The target is a LysR family transcriptional regulator from Gemmatimonadota.

Target sequence: MTRLTVRIDFEGSRRLGPGKIALLEAIGATGSITGAAKALGMSYRRAWVLLEETNALFTTPVSETAQGGRQGGGASLTSFGEEIVTRYRSVETALLRSAQGDVRFLEQHLRAGG

Starting binder: MITFDELVKLFKQMNPDNPKDFKAFYELYKKYFDSKDGKELTNREKEFYEVMKQEYKEWLKKRN

Folding the sequences together gives this model.
């Protein structure tokens, strides 16, 4: 199945795309930056930097330090962070639904795999 | 002594796959946090300290 990848480029070279959203989802699921990094197969450095960039995009933090900082900075999504994920996935779904006919045309003209 | 913001800037710039870059950065990281001995760390510093601790453990595993 063809996947549609969405990146939203805001003014000032600010971007929100699947990498940042996946990180937020993984933080919500694992309860830590290091757990999210493991789940996504990315280095701890990259996960920390990517989260810092994501928190810098908006007026409200998308994540917060969880109580217990015992194991490499427990973390969770703020309610704003959860909303950002929900809104991004809504955009992604709407665009894929709207684009199905155009995507099928492109697929039909792909060179044979292989 | 570098500031925490300068330390973070260097962290973002270093190439972790280059052993010289990683080792040079790790020495700065240690020096920064050793200078903080007995002083209260900000939440951001605590988080960075723990993330870097895990990153170093992974780096050691790759070397051996």

All structures and binding outcomes here are computer predictions, not measurements.

## Trial 1: E55D

What does a shorter acid do at position 55, in the binder's third helix? The starting design has no reliable pose, so Glu55 has no known partners.

Result: The predicted effect is negative. The binder still finds no convincing placement, leaving no contacts to explain why.

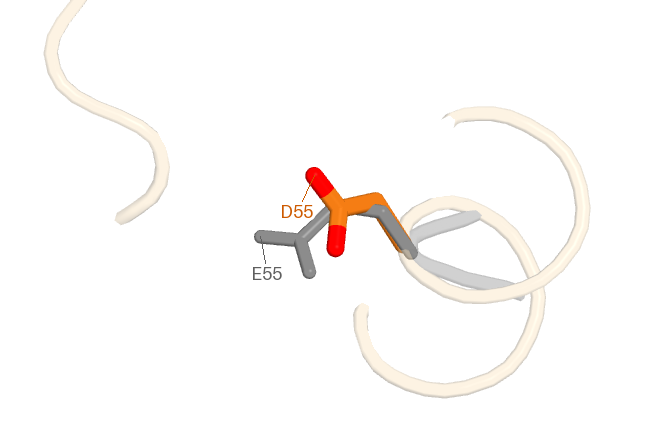
E55D, with the old binder overlaid on the new pose; close-ups show old side chains in gray, new ones in orange and target residues in blue, though none is near enough here. In every panel, a dashed line is a polar contact in that particular model; the text goes by what most predictions agree on, which may be fewer bonds.

## Trial 2: E55M

What if the same Glu55 becomes an uncharged methionine?

Result: The mutation is predicted to be strongly beneficial, and this design becomes the reference, the one to beat. A defined pose appears, with Met55 against target Tyr44. A flexible, nonpolar chain probably suits that ring better than either acid.

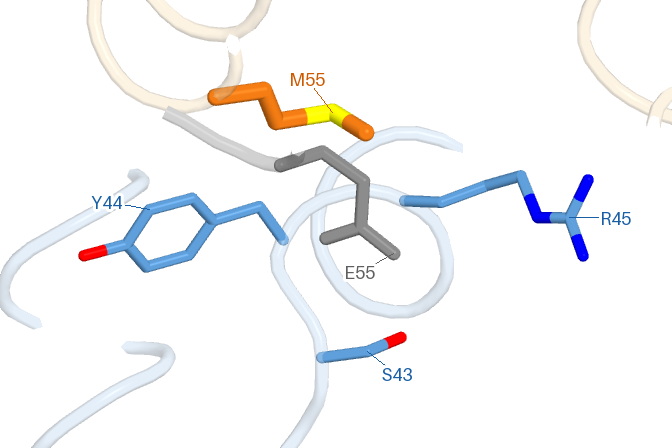
E55M with target Ser43, Tyr44 and Arg45.

## Trial 3: Q13D+F48Y

Does the binder gain from an added acid and hydroxyl? Its Gln13 grazes target Arg45, and its Phe48 rests on target Trp48.

Result: The pair is predicted to destabilize the complex severely, and the pose becomes uncertain. Burying a hydroxyl against the tryptophan may be costly, but either mutation could be responsible.

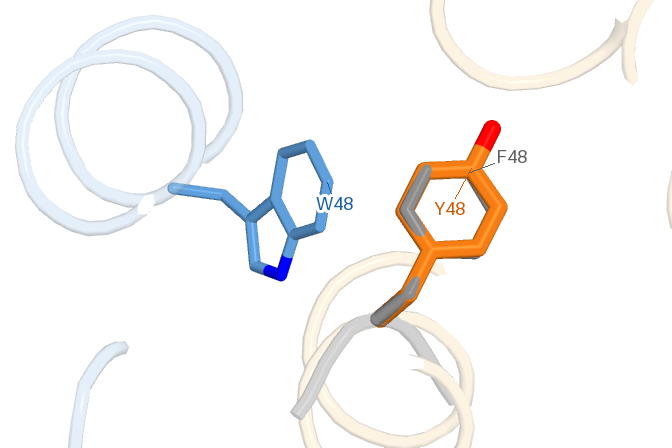
F48Y with target Trp48.

## Trial 4: M55Y

Binder Met55 lies against target Tyr44. How does an aromatic ring compare?

Result: The predicted effect is strongly negative, with no reliable pose. Tyrosine may be too bulky and rigid for a spot that methionine can bend into.

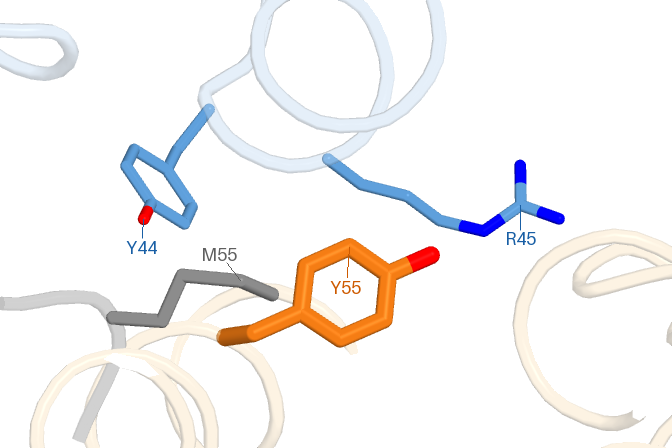
M55Y with target Tyr44 and Arg45.

## Trial 5: M14V

Binder Met14, in a loop, hydrogen-bonds to target Arg45 through its backbone. Does its side chain matter?

Result: Valine is predicted to be deleterious. The bond survives, but binder Pro16 loses its contact with Arg45, suggesting that the branched side chain shifts the loop.

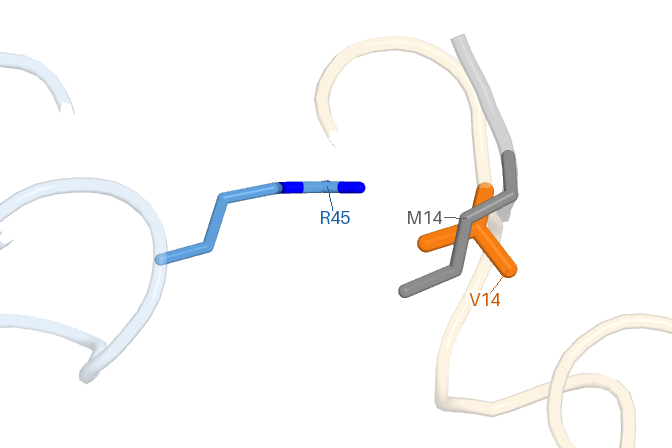
M14V with target Arg45.

## Trial 6: E47R

What does reversing a charge in the third helix do? Binder Glu47 touches target Ile33 and hydrogen-bonds to target Ser63.

Result: The change is predicted to be neutral and is not kept. Arg47 still touches Ile33 and forms a salt bridge with target Glu52, but the Ser63 bond goes, as does binder Asn43's bond to the target's Thr65 backbone. Gains and losses seem to cancel.

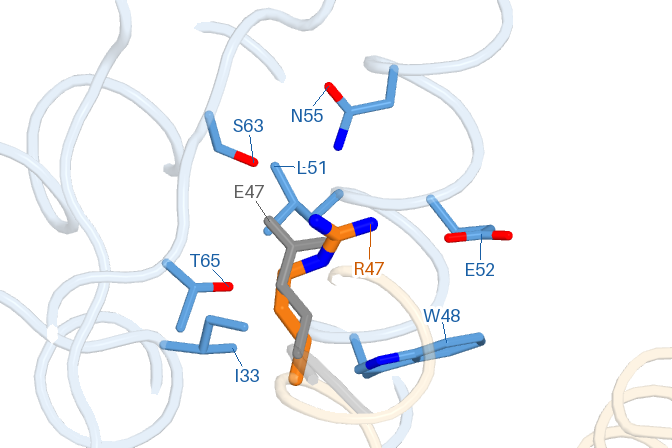
E47R with target residues including Ile33, Glu52, Ser63 and Thr65.

## Trial 7: N43Y+K53R

How do two larger side chains fare in the third helix? Binder Asn43 hydrogen-bonds to target Ser63 and Thr65, on a strand, while binder Lys53 has no consistent partner.

Result: Together they are predicted to destabilize the complex. Tyr43 only brushes target Asn55, Ser63 and Thr65, binder Glu47 loses its Ser63 bond, and Arg53 finds no steady partner. The lost hydrogen bonds are the likelier cause, though the mutations are not tested separately.

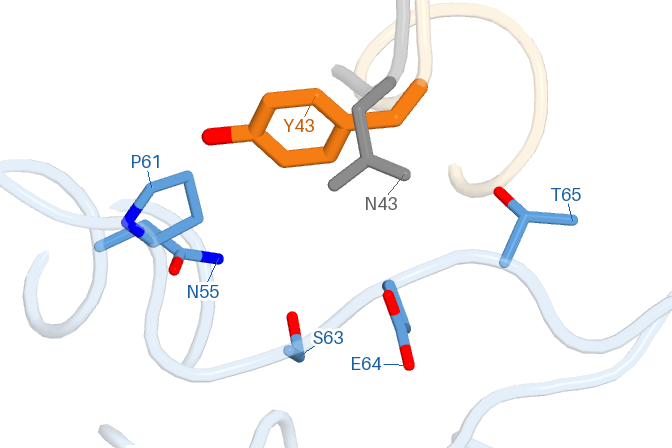
N43Y with target residues including Asn55, Ser63 and Thr65.

## Trial 8: V51L

Binder Val51 nestles among target Ile33, Tyr44 and Trp48. What happens with one more carbon?

Result: Leucine is predicted to be highly deleterious, and the binder loses its defined pose. The pocket appears too snug for a longer side chain.

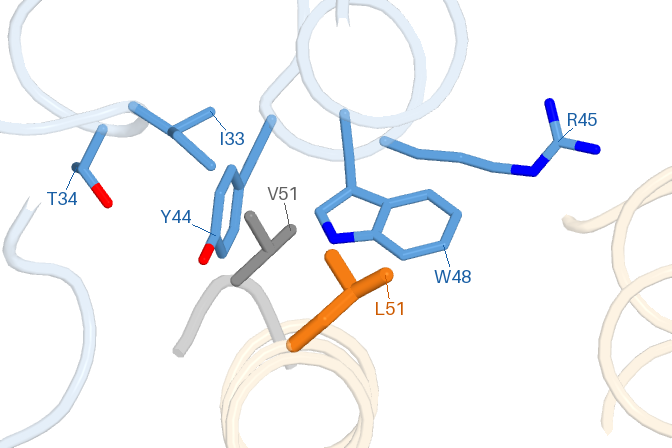
V51L with target residues including Ile33, Tyr44 and Trp48.

## Trial 9: E47M+Q54E

What if the third helix drops one acid and gains another? Binder Glu47 meets target Ile33 and Ser63, and binder Gln54 lies against target Thr34 and Tyr44.

Result: The predicted effect is positive, and both mutations enter the reference. Met47 settles against target Leu51, Ser63, Glu64 and Thr65, while Glu54 keeps the glutamine's partners. The broader packing at 47 is a plausible cause, but neither mutation is tested alone.

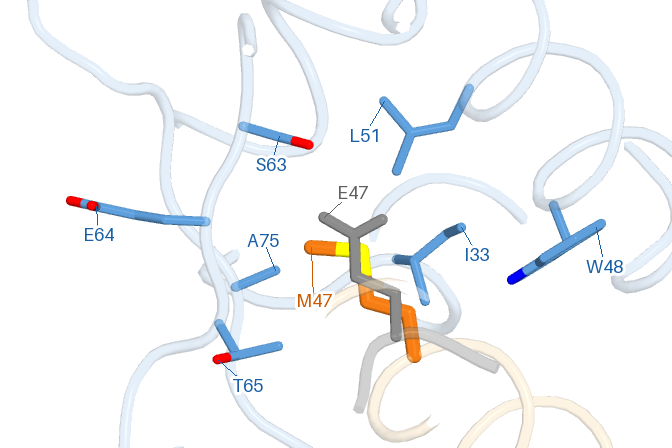
E47M with target residues including Leu51, Ser63, Glu64 and Thr65.

## Trial 10: F11Y

Binder Phe11, in the first helix, leans on target Arg45 and Trp48, and its backbone hydrogen-bonds to Arg45. What does a hydroxyl add?

Result: It is predicted to destabilize the complex sharply. Tyr11 keeps those contacts and adds target Val49, while binder Met47 trades target Leu51 for Ile33. These shifts hardly explain so large a drop; the hydroxyl may be poorly accommodated.

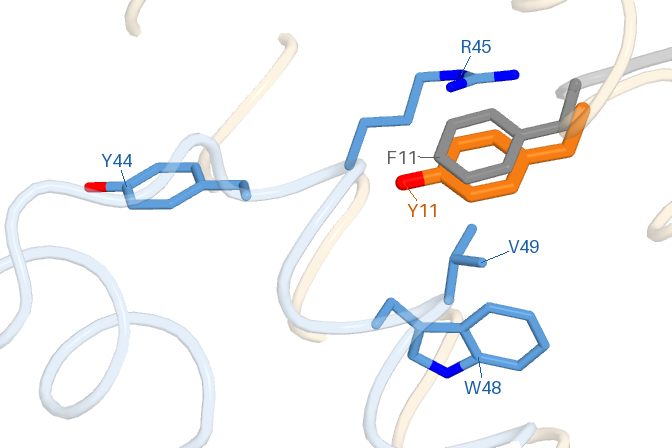
F11Y with target Tyr44, Arg45, Trp48 and Val49.

## Trial 11: F48M

Binder Phe48 sits against target Trp48. Does that contact need a ring?

Result: Methionine is predicted to be beneficial and joins the reference. Met48 still meets Trp48, and neighboring Met47 gains target Ile33 while leaving Ser63 and Glu64. A pliable nonpolar chain may let the helix seat more comfortably.

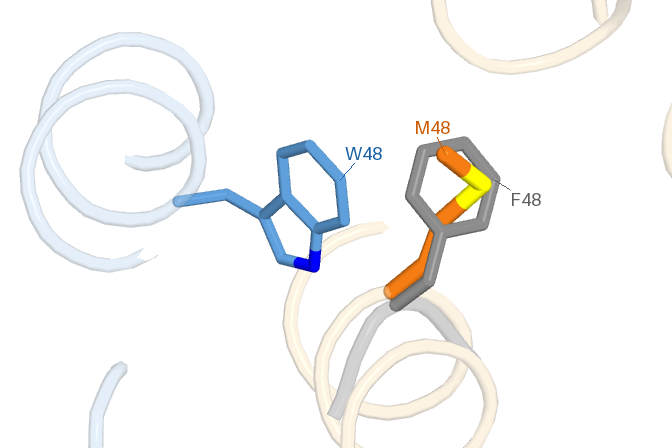
F48M with target Trp48.

## Trial 12: V51Q

How does a polar side chain fare in place of binder Val51, among target Ile33, Tyr44 and Trp48?

Result: The predicted effect is strongly negative, and no dependable pose remains. Glutamine, like leucine, is longer than valine, and its amide probably suits this hydrophobic pocket poorly.

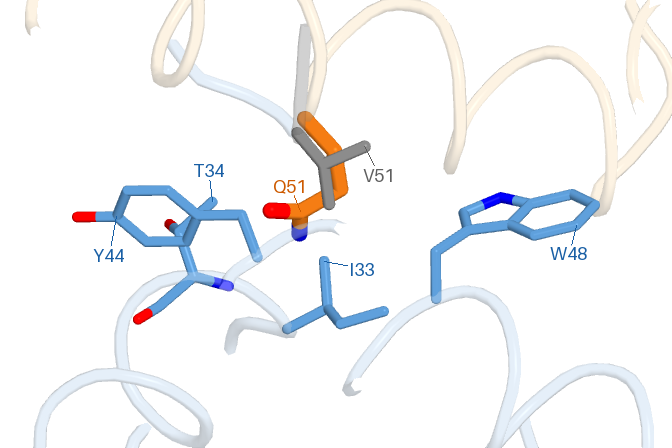
V51Q, overlaid on the earlier design's pose, with target Ile33, Thr34, Tyr44 and Trp48.

## Trial 13: V8I+M47S

What if one side chain grows while another shrinks? Binder Val8 touches target Trp48, and binder Met47 spans target Ile33, Leu51, Thr65 and Ala75.

Result: The combination is predicted to be highly deleterious. Ile8 still touches Trp48, while Ser47 exchanges all of methionine's packing for a hydrogen bond to that tryptophan. The vacated space is the likely problem, though Ile8 may contribute.

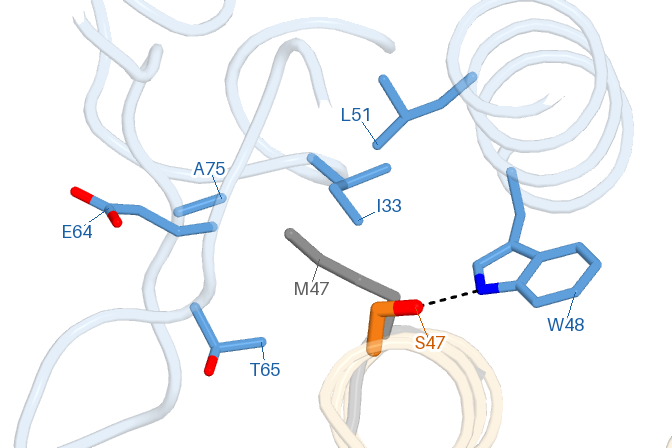
M47S with target residues including Ile33, Trp48, Leu51, Thr65 and Ala75.

## Trial 14: R44H

Binder Arg44 forms a salt bridge with target Glu52 and a backbone hydrogen bond to target Trp48. Can histidine do the same job?

Result: The swap is predicted to destabilize the complex greatly. His44 only skims Trp48, and binder Met47 slips off target Ile33 and Ala75, even though binder Lys12 now pairs with Glu52. Histidine probably lacks the necessary reach and charge.

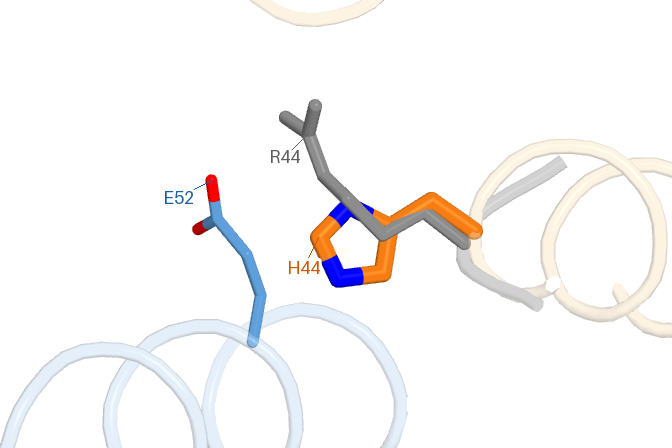
R44H with target Glu52.

## Trial 15: K12Q

Binder Lys12 rests on target Val49, and its backbone bonds to target Arg45. Does its charge matter?

Result: The predicted effect is negative. Gln12 makes the same contacts, so they offer no explanation. Losing a positive charge in the vicinity of target Glu52 is one possibility.

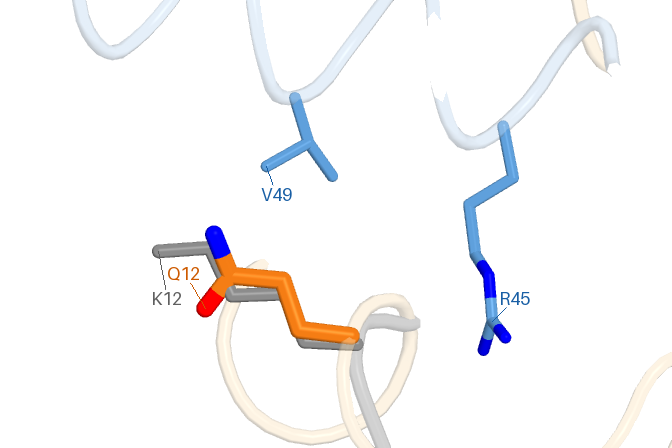
K12Q with target Arg45 and Val49.

## Trial 16: E54M

Binder Glu54 lies along target Thr34 and Tyr44. What does a nonpolar chain do here?

Result: Methionine is predicted to be neutral, so Glu54 stays. Met54 has the same partners, suggesting that this position does not depend on charge.

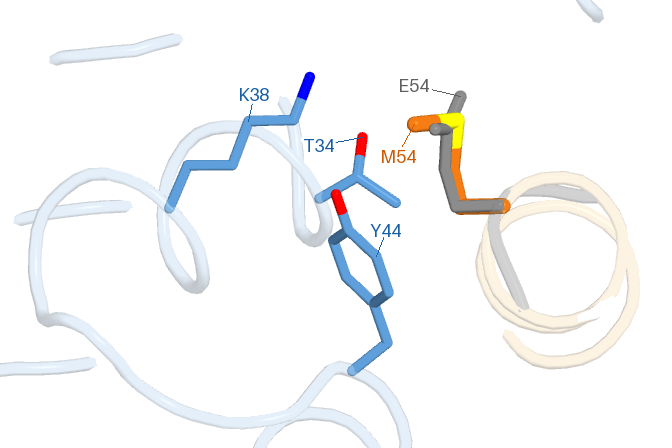
E54M with target Thr34, Lys38 and Tyr44.

## Trial 17: N43H

In the current reference, binder Asn43 touches and hydrogen-bonds to target Thr65. How does a small polar ring compare?

Result: Histidine is predicted to stabilize the complex and is carried forward. His43 hydrogen-bonds to target Ser63 and Thr65, including the latter's backbone, and lies against Ser63 and Glu64. Binder Arg44 gains packing on target Glu52, while Met47 leaves Thr65. Histidine seems compact enough to bond along the strand where tyrosine did not.

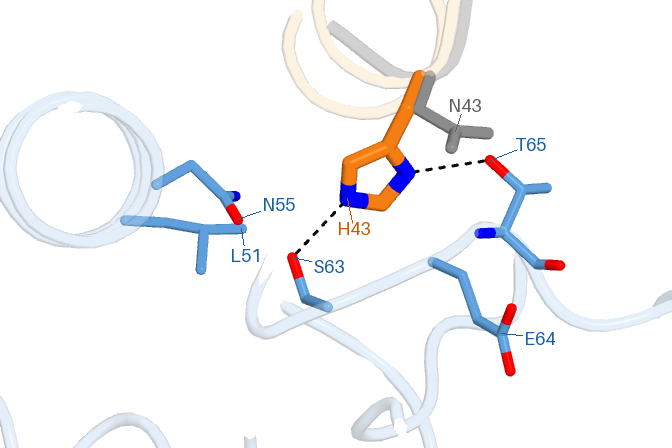
N43H with target residues including Ser63, Glu64 and Thr65.

## Trial 18: P16Y

Binder Pro16 sits in a loop against target Arg45. What does an aromatic side chain do there?

Result: The predicted effect is negligible, and the reference stands. Tyr16 makes only glancing contact with Arg45, and binder Lys12 loses its backbone bond to that residue. Why this costs so little is unclear.

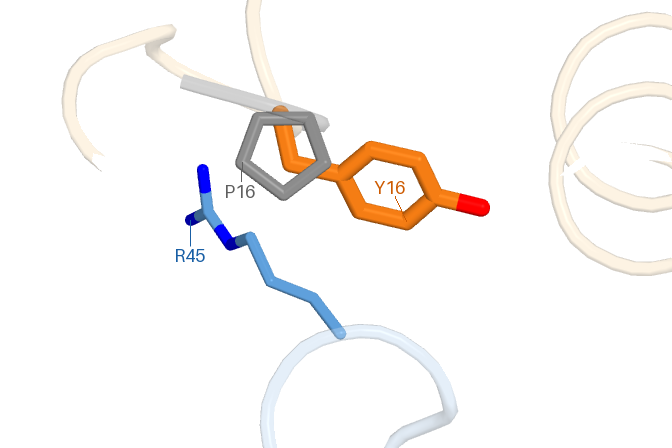
P16Y with target Arg45.

## What the target wants

The best design, from trial 17, carries N43H+E47M+F48M+Q54E+E55M. It has a confidently modelled interface and is predicted to bind far better than the start.

Final binder: MITFDELVKLFKQMNPDNPKDFKAFYELYKKYFDSKDGKELTHREKMMYEVMKEMYKEWLKKRN

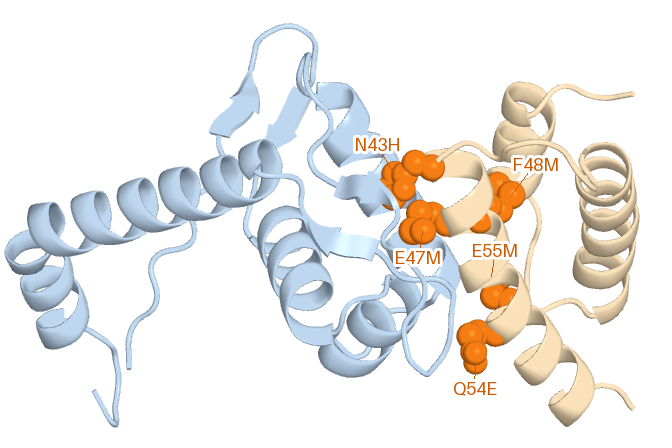
The final complex, with the target pale blue, the binder pale orange and side chains that differ from the start as orange spheres.

The predictions favor a closely fitted nonpolar core around target Ile33, Tyr44 and Trp48. On the binder, that means a small valine at 51 and flexible methionines at 48 and 55, and probably at 47. From the first helix, Phe4, Val8 and Phe11 also cover the target's Trp48.

Around that core, they favor histidine at binder position 43 for hydrogen bonds to the target's Ser63–Thr65 strand, arginine at 44 to reach target Glu52, and lysine at 12. The binder's backbone at 11, 12 and 14 holds target Arg45, with methionine preferred to valine at 14. Positions 16 and 54 appear more forgiving.

The predictions argue against longer side chains at binder position 51, acids or tyrosine at 55, tyrosine at 11 and histidine at 44. Tyrosine at 43 or 48 and serine at 47 also look unfavorable, though each is seen only alongside another mutation.